# Editing a minibinder against a PadR family regulator

The target is a PadR family transcriptional regulator from Streptosporangium sp. 'caverna'.

Target sequence: MVKMTEATYFILVALLQEPLHGYGIIKRAHEQSSGEVRLPVGTLYSALDRLSETGWVKVEREEIVNGRPRRYYRITDEGVTAVRAEAVRLQRAAFLVIRQIAVMGA

Starting binder sequence: MSLKEEVKKLGKELYSLYQNDGTKDEDNFFDLFVELIHLAQKAGYSKEAVELGEKLLIKMDELYKNGEDIREDPEVRKMFKKFMKMLS

Backbone model:
């Protein structure tokens, strides 16, 4: 039943290129959504917990930066499969509307 | 050390970084700020405190994106002081 939220979608998309830490995910999600998605910190970590439980994201590594752990997350093969399926669904939904509007204006 | 003591310690560290050259390392400064917000939420600080931290994060990020110095913005200065007071 897991319908992918917008937050989940952009977190997974942000992780497609390379592992990222928390701020890196927020920053890339904002960039890749053309400024429309700004992940609140609580939303990010709640989503990462859920994505780890489903096996779509894993902790790649930890570093110590200024005496504090910095955790890097990566998308798993299962996560790639999930985000790919959602992208196809969104494309089909968008195409339906766009085509209908174009016909109306013709 | 309790979560609230960790929040206070990190808050002081971030405020010191904000007041000095520490904000030039964008990844380090903002990573620590995100951690502060997360830790404050886990420690049970009020919704108002967490929301102020989020608004402050957004404002500082916008200034950085525009190449502006967050230390010279009066709104950031006011919000940062208020945020630290709420975490104290």

Every structure here, and every gain, loss or tie, comes from computation rather than measurement.

## Variant 1

The binder edits V34Y and I58Q were expected to hurt badly. V34 had nestled among the target's Y23, I26, V41 and Y45, while I58 lay against target R38. The variant could not be placed reliably. Tyrosine may have been too large for the valine's niche, though either edit could have been responsible.

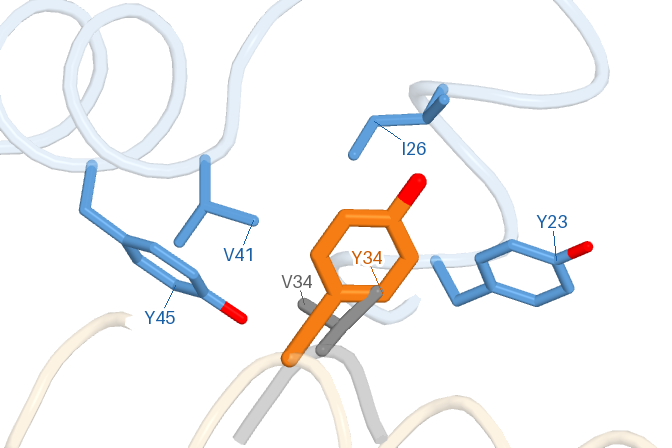
V34Y beside target Y23, I26, V41 and Y45, with the old side chain gray, the new one orange and target residues blue. Only one of the repeated predictions is pictured each time, with dashes for its possible hydrogen bonds; the description keeps to bonds found in a majority of the models.

## Variant 2

Pairing E26S with V34Y was also expected to hurt greatly. Binder E26 had made a hydrogen bond to target Y23 and a salt bridge to target K27. Serine is short and uncharged, so it probably could not replace those links, but no dependable pose emerged to check this.

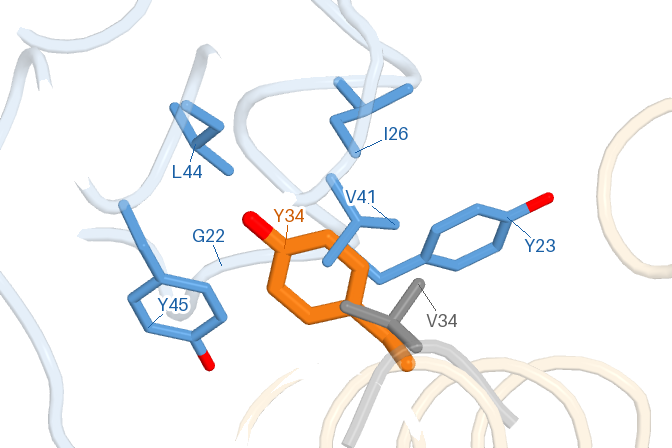
V34Y with target Y23, I26, V41, L44 and Y45.

## Variant 3

Q41N with I58Y was expected to hurt considerably. On the binder's second helix, N41 only grazed target G42, as glutamine had. On the third, Y58 stayed against target R38 and added a hydrogen bond to the backbone of target L39. The contacts did not explain the loss, a reminder that an extra bond need not improve a design.

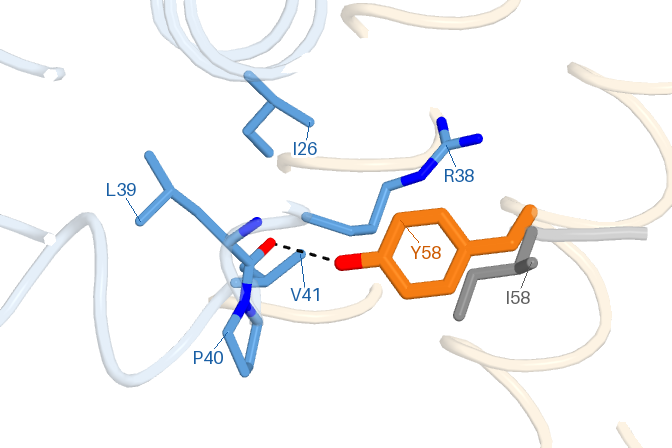
I58Y near target R38, L39, P40 and V41.

## Variant 4

F30Y and H38F together were expected to hurt severely. Binder Y30 kept the contact with target Y23, and binder F38 reached target V41 as well as the original partner, Y45. Burying a new hydroxyl or losing histidine's polar ring may have been costly, but the contacts revealed no clear cause.

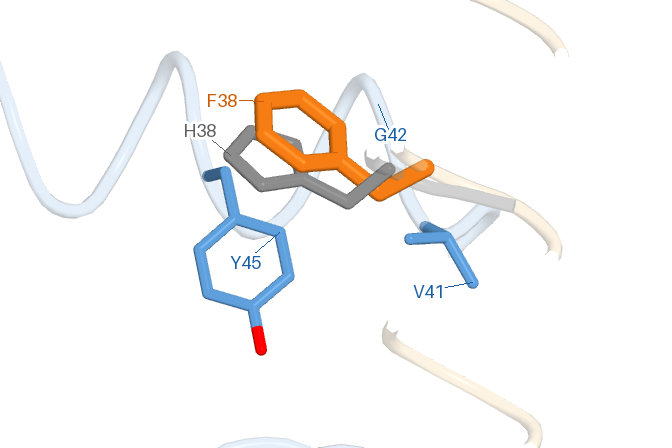
H38F next to target V41, G42 and Y45.

## Variant 5

The combination of D27I and H38I was expected to hurt a great deal. Binder D27 had skimmed the target's Y23, K27 and R70, and binder H38 had rested against target Y45. No trustworthy complex was obtained. Isoleucine offers neither a charge for the basic neighbors nor a flat ring for the tyrosine, so both edits were plausible culprits.

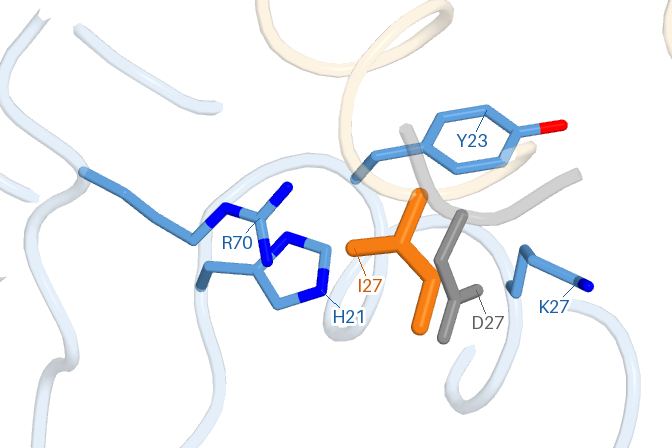
D27I among target H21, Y23, K27 and R70.

## Variant 6

V34Y, this time with D61Y, was expected to hurt heavily. The edit at 61 removed an aspartate that had hydrogen-bonded to target Y23 and paired with target R38. The pose was again uncertain. With different partners giving the same result, suspicion grew around the bulky ring at binder position 34.

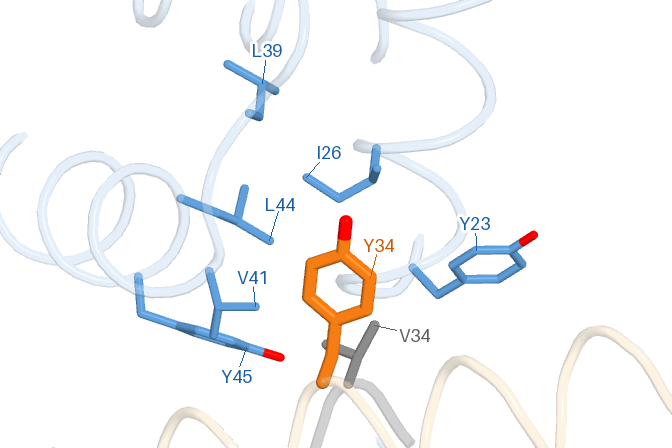
V34Y surrounded by target Y23, I26, L39, V41 and Y45.

## Variant 7

E13R plus L57F was expected to make little difference. Reversing the charge on the binder's first helix exchanged a salt bridge with target R68 for a hydrogen bond to the backbone of target N66. Binder F57 met target Y23 and I26, whereas leucine had hardly reached the target. Gains and losses may have canceled, and the starting design remained the incumbent.

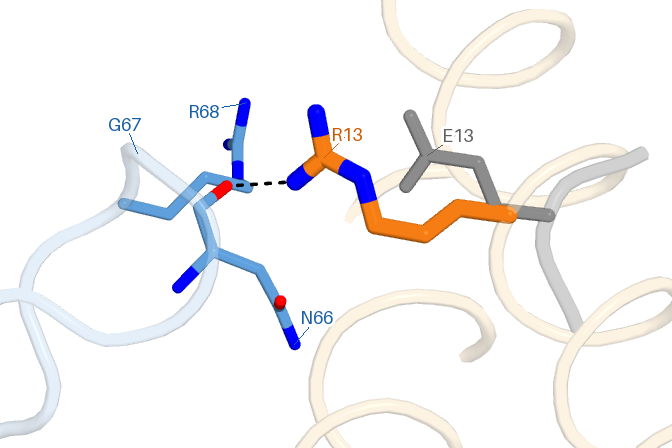
E13R by target N66, G67 and R68.

## Variant 8

E26V and E54Q were expected to hurt. Binder V26 made no lasting contact, giving up glutamate's bonds to target Y23 and K27. Binder Q54 still touched target P40 and hydrogen-bonded to the backbone of target V41, but no longer packed against that valine. The lost polar links at 26 offered a likely, though unisolated, explanation.

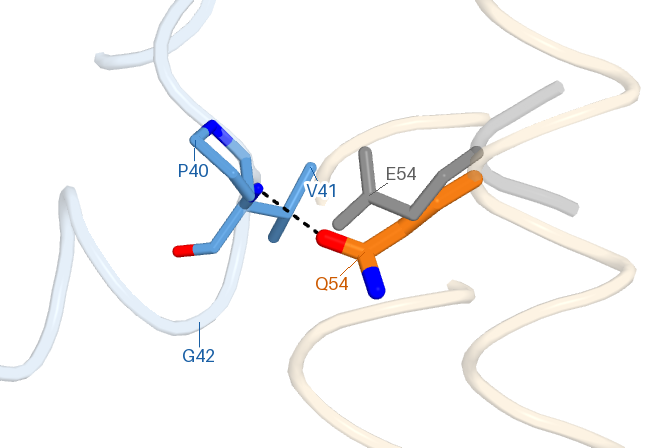
E54Q alongside target P40, V41 and G42.

## Variant 9

Shortening two side chains through L10V and E54T was expected to hurt sharply. Binder L10 had leaned on target R68, and E54 had gripped the target's P40 and V41. The modelled placement became unreliable. Threonine branches close to the backbone and may have been poorly shaped to keep the hydrogen bond to that valine.

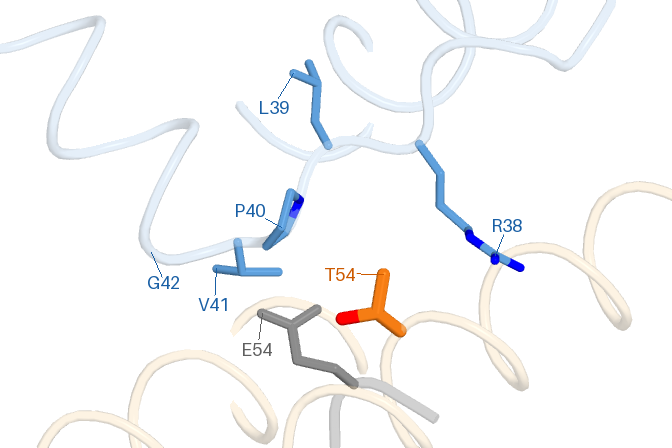
E54T near target R38, L39, P40, V41 and G42.

## Variant 10

L10W with E54I was likewise expected to hurt badly. No convincing pose was found, so the explanation rested on chemistry. Isoleucine's side chain cannot hydrogen-bond to the backbone of target V41, and tryptophan would put a much larger group beside target R68.

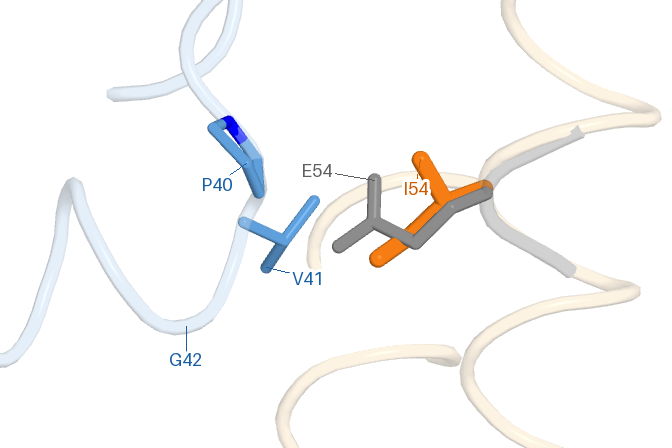
E54I, laid onto the earlier design's pose, with target P40, V41 and G42.

## Variant 11

L10I and D27H were expected neither to help nor to hurt appreciably. Binder I10 preserved the contact with target R68, while H27 and its unedited neighbor E26 both settled against target Y23. These modest rearrangements seemed tolerable but did not displace the incumbent.

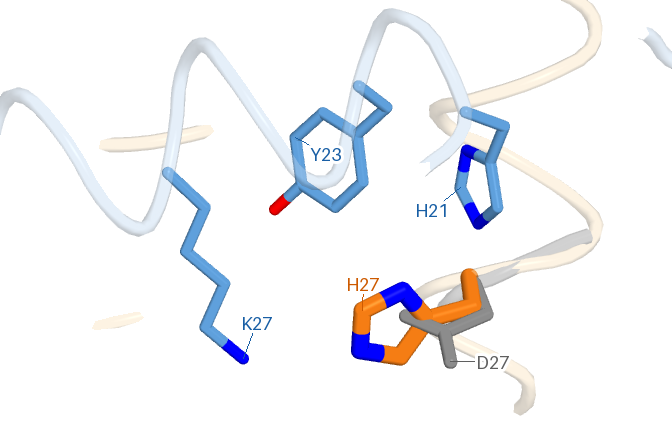
D27H facing target H21, Y23 and K27.

## Variant 12

Together, D27K and V34I were expected to hurt substantially. Binder K27 only brushed target H21 and R70, bringing positive charge to an already basic patch. Binder I34 kept the target's Y23, V41 and Y45 but lost I26. Charge repulsion, a poorer fit from one added carbon, or both could have accounted for the drop.

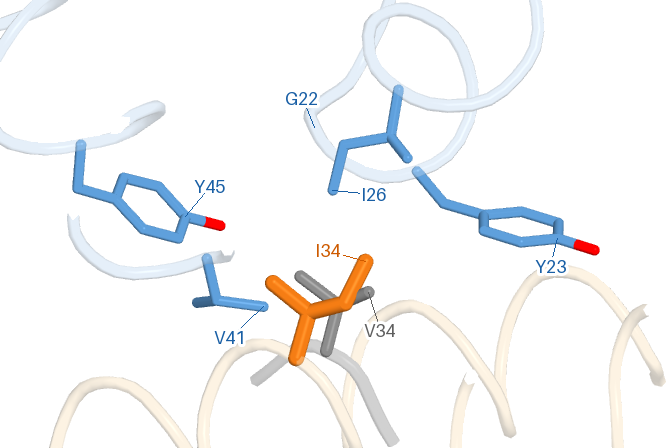
V34I amid target Y23, I26, V41 and Y45.

## Variant 13

Introducing tyrosines through L32Y and I37Y was expected to hurt greatly. On the binder's second helix, L32 had lain just within reach of target R68 and I37 had pressed against target V41. The variant had no well-defined position on the target, perhaps because the rings prevented this helix from sitting close.

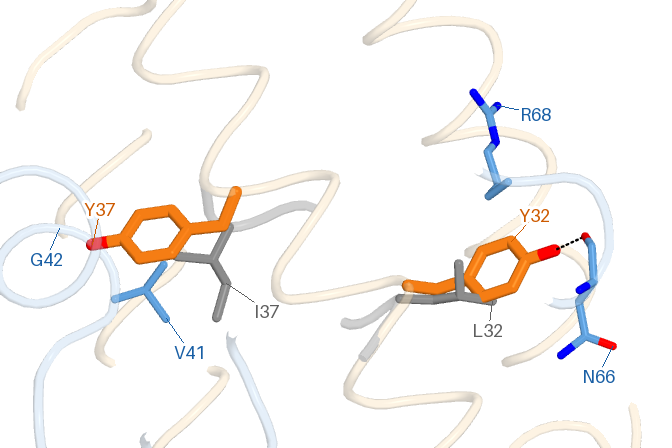
L32Y and I37Y with target V41, G42, N66 and R68.

## Variant 14

Q41R with I58V was expected to be roughly neutral. The longer binder R41 made firmer contact with target G42, and the smaller binder V58 still reached target R38. Both positions appeared to allow some variation, but the incumbent was kept.

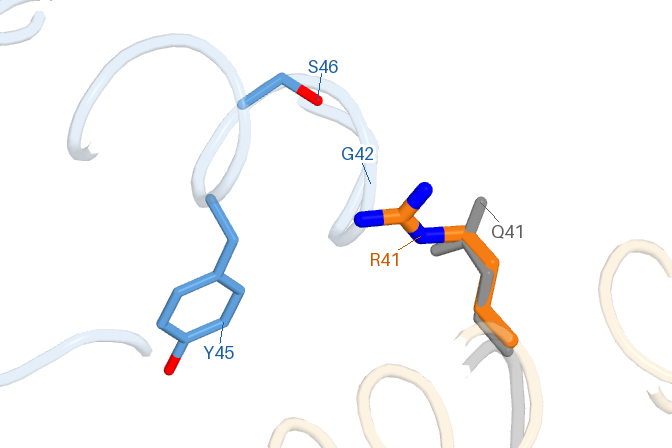
Q41R near target G42, Y45 and S46.

## Variant 15

V34W and I37Y were expected to hurt severely. Both original binder residues had touched target V41, one helical turn apart, and the variant yielded no credible pose. Two large aromatics probably overfilled a space suited to compact aliphatic side chains.

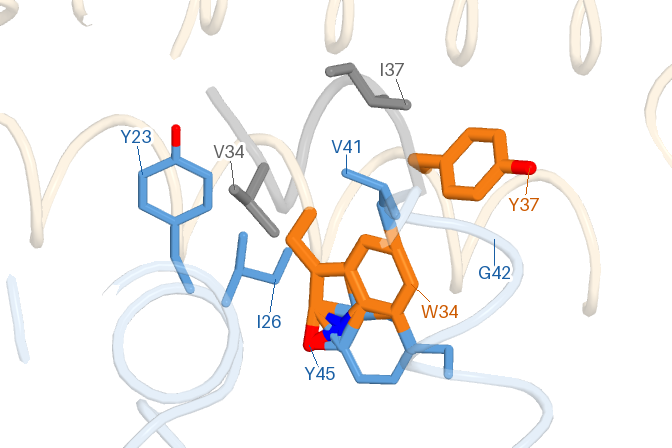
V34W and I37Y around target Y23, I26, V41 and Y45.

## Variant 16

E26M combined with H38D was expected to hurt by a wide margin. Binder M26 lost the bonds to target Y23 and K27 and found no stable replacement. Binder D38 placed a charge against target V41 and Y45, where shedding its water could be costly. New links from binder N28 to target R70 and from binder E35 to target R68 apparently did not compensate.

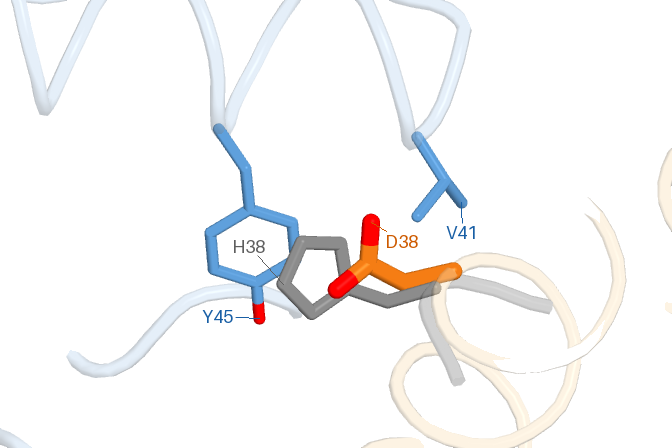
H38D against target V41 and Y45.

## Variant 17

E35Q and D61M were expected to help, and this variant became the incumbent. Binder E35 had lacked a steady partner, whereas Q35, whose amide can donate a hydrogen bond, engaged the backbone of target P69. Binder M61 traded aspartate's bonds to target Y23 and R38 for packing against target Y23, I26 and K27.

Elsewhere, binder E26 drew against target Y23 and binder H38 against target V41, while binder D31 lost its hydrogen bond to target H21. Flexible methionine plausibly suited the nonpolar parts of the target helix, but neither edit was tested alone.

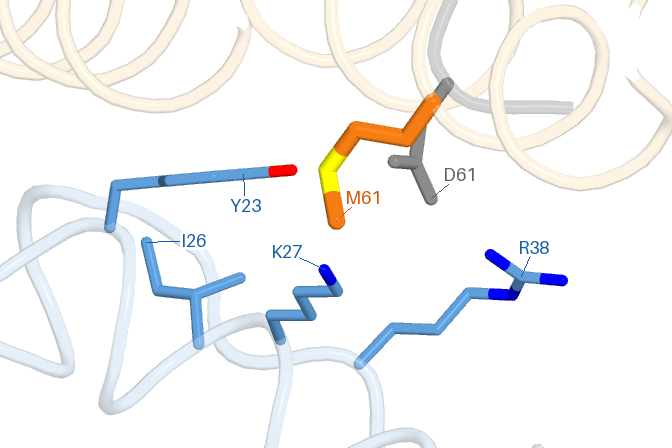
D61M with target Y23, I26, K27 and R38.

## Variant 18

Made on the new incumbent, V34Y and Q35F were expected to hurt badly. Binder Y34 touched target Y23, I26 and V41 but no longer Y45. Binder F35 gave up the hydrogen bond to target P69 and scarcely reached Y45. The binder's D31, H38 and E54 also lost packing against the target's R70, V41 and P40, respectively, suggesting that the added bulk had shifted the interface.

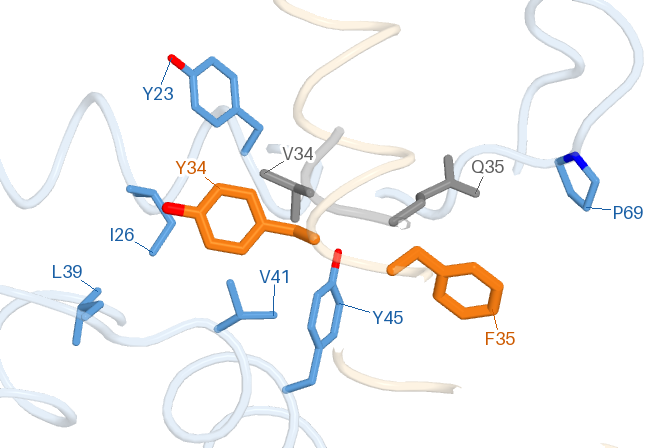
V34Y and Q35F with target Y23, I26, V41, Y45 and P69.

## Variant 19

L10K and E54N, added to the incumbent that carried Q35 and M61, were expected to help and were kept. Binder K10 made only glancing contact with target R68. Binder N54 retained the contact with target P40 and the backbone hydrogen bond to target V41, though it stopped packing against that valine.

The gains appeared elsewhere. Binder D27 formed a hydrogen bond to target H21 and a salt bridge to target R70, and binder N28 nestled against target N66, while binder V34 lost target I26. The binder may have settled into a better position, but the credit could not be divided between the edits.

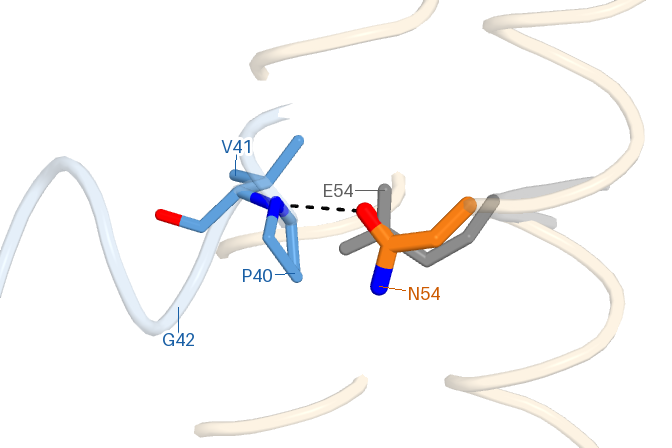
E54N beside target P40, V41 and G42.

## The final design

Variant 19 was the best overall, carrying L10K, E35Q, E54N and D61M. It was predicted to be far better than the start, with a confidently modelled interface.

Final binder sequence: MSLKEEVKKKGKELYSLYQNDGTKDEDNFFDLFVQLIHLAQKAGYSKEAVELGNKLLIKMMELYKNGEDIREDPEVRKMFKKFMKMLS

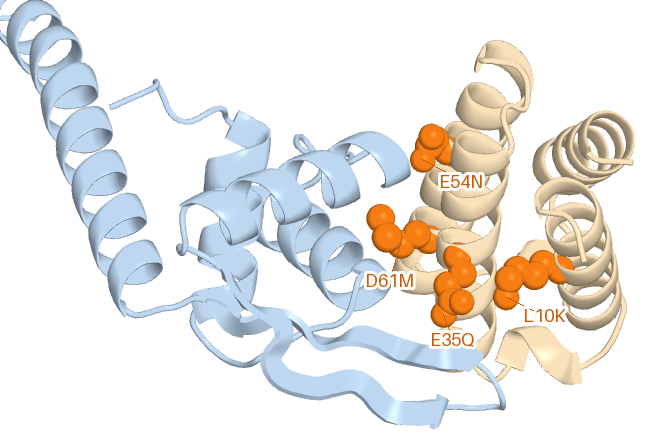
The final complex, with the target pale blue, the binder pale orange and side chains that differ from the start as orange spheres.

## What this target wants

The predictions favor a close-fitting second binder helix, with F30 against target Y23, V34 among target Y23, V41 and Y45, I37 against target V41, and H38 against target V41 and Y45. Every variant that enlarged 34, put tyrosine at 37 or replaced H38 fared much worse. Edits always came in pairs, so these preferences are inferences.

Around that core, the predictions favor acidic and polar side chains. Binder E26 pairs with target K27, while E13, D27 and D31 serve the target's R68 and R70, and N28 hydrogen-bonds to the target's N66 and R68. Amides at binder positions 35 and 54 suit the exposed backbone of target P69 and V41.

On the third helix, the favored design has an aliphatic residue at 58 against target R38, methionine at 61 along the target's Y23, I26, K27 and H30, and E62 bonding to target H30 and R38.

The changes to avoid, by these predictions, are added bulk at binder positions 34 and 37, loss of the acid at 26, lysine or isoleucine at 27, and threonine or isoleucine at 54.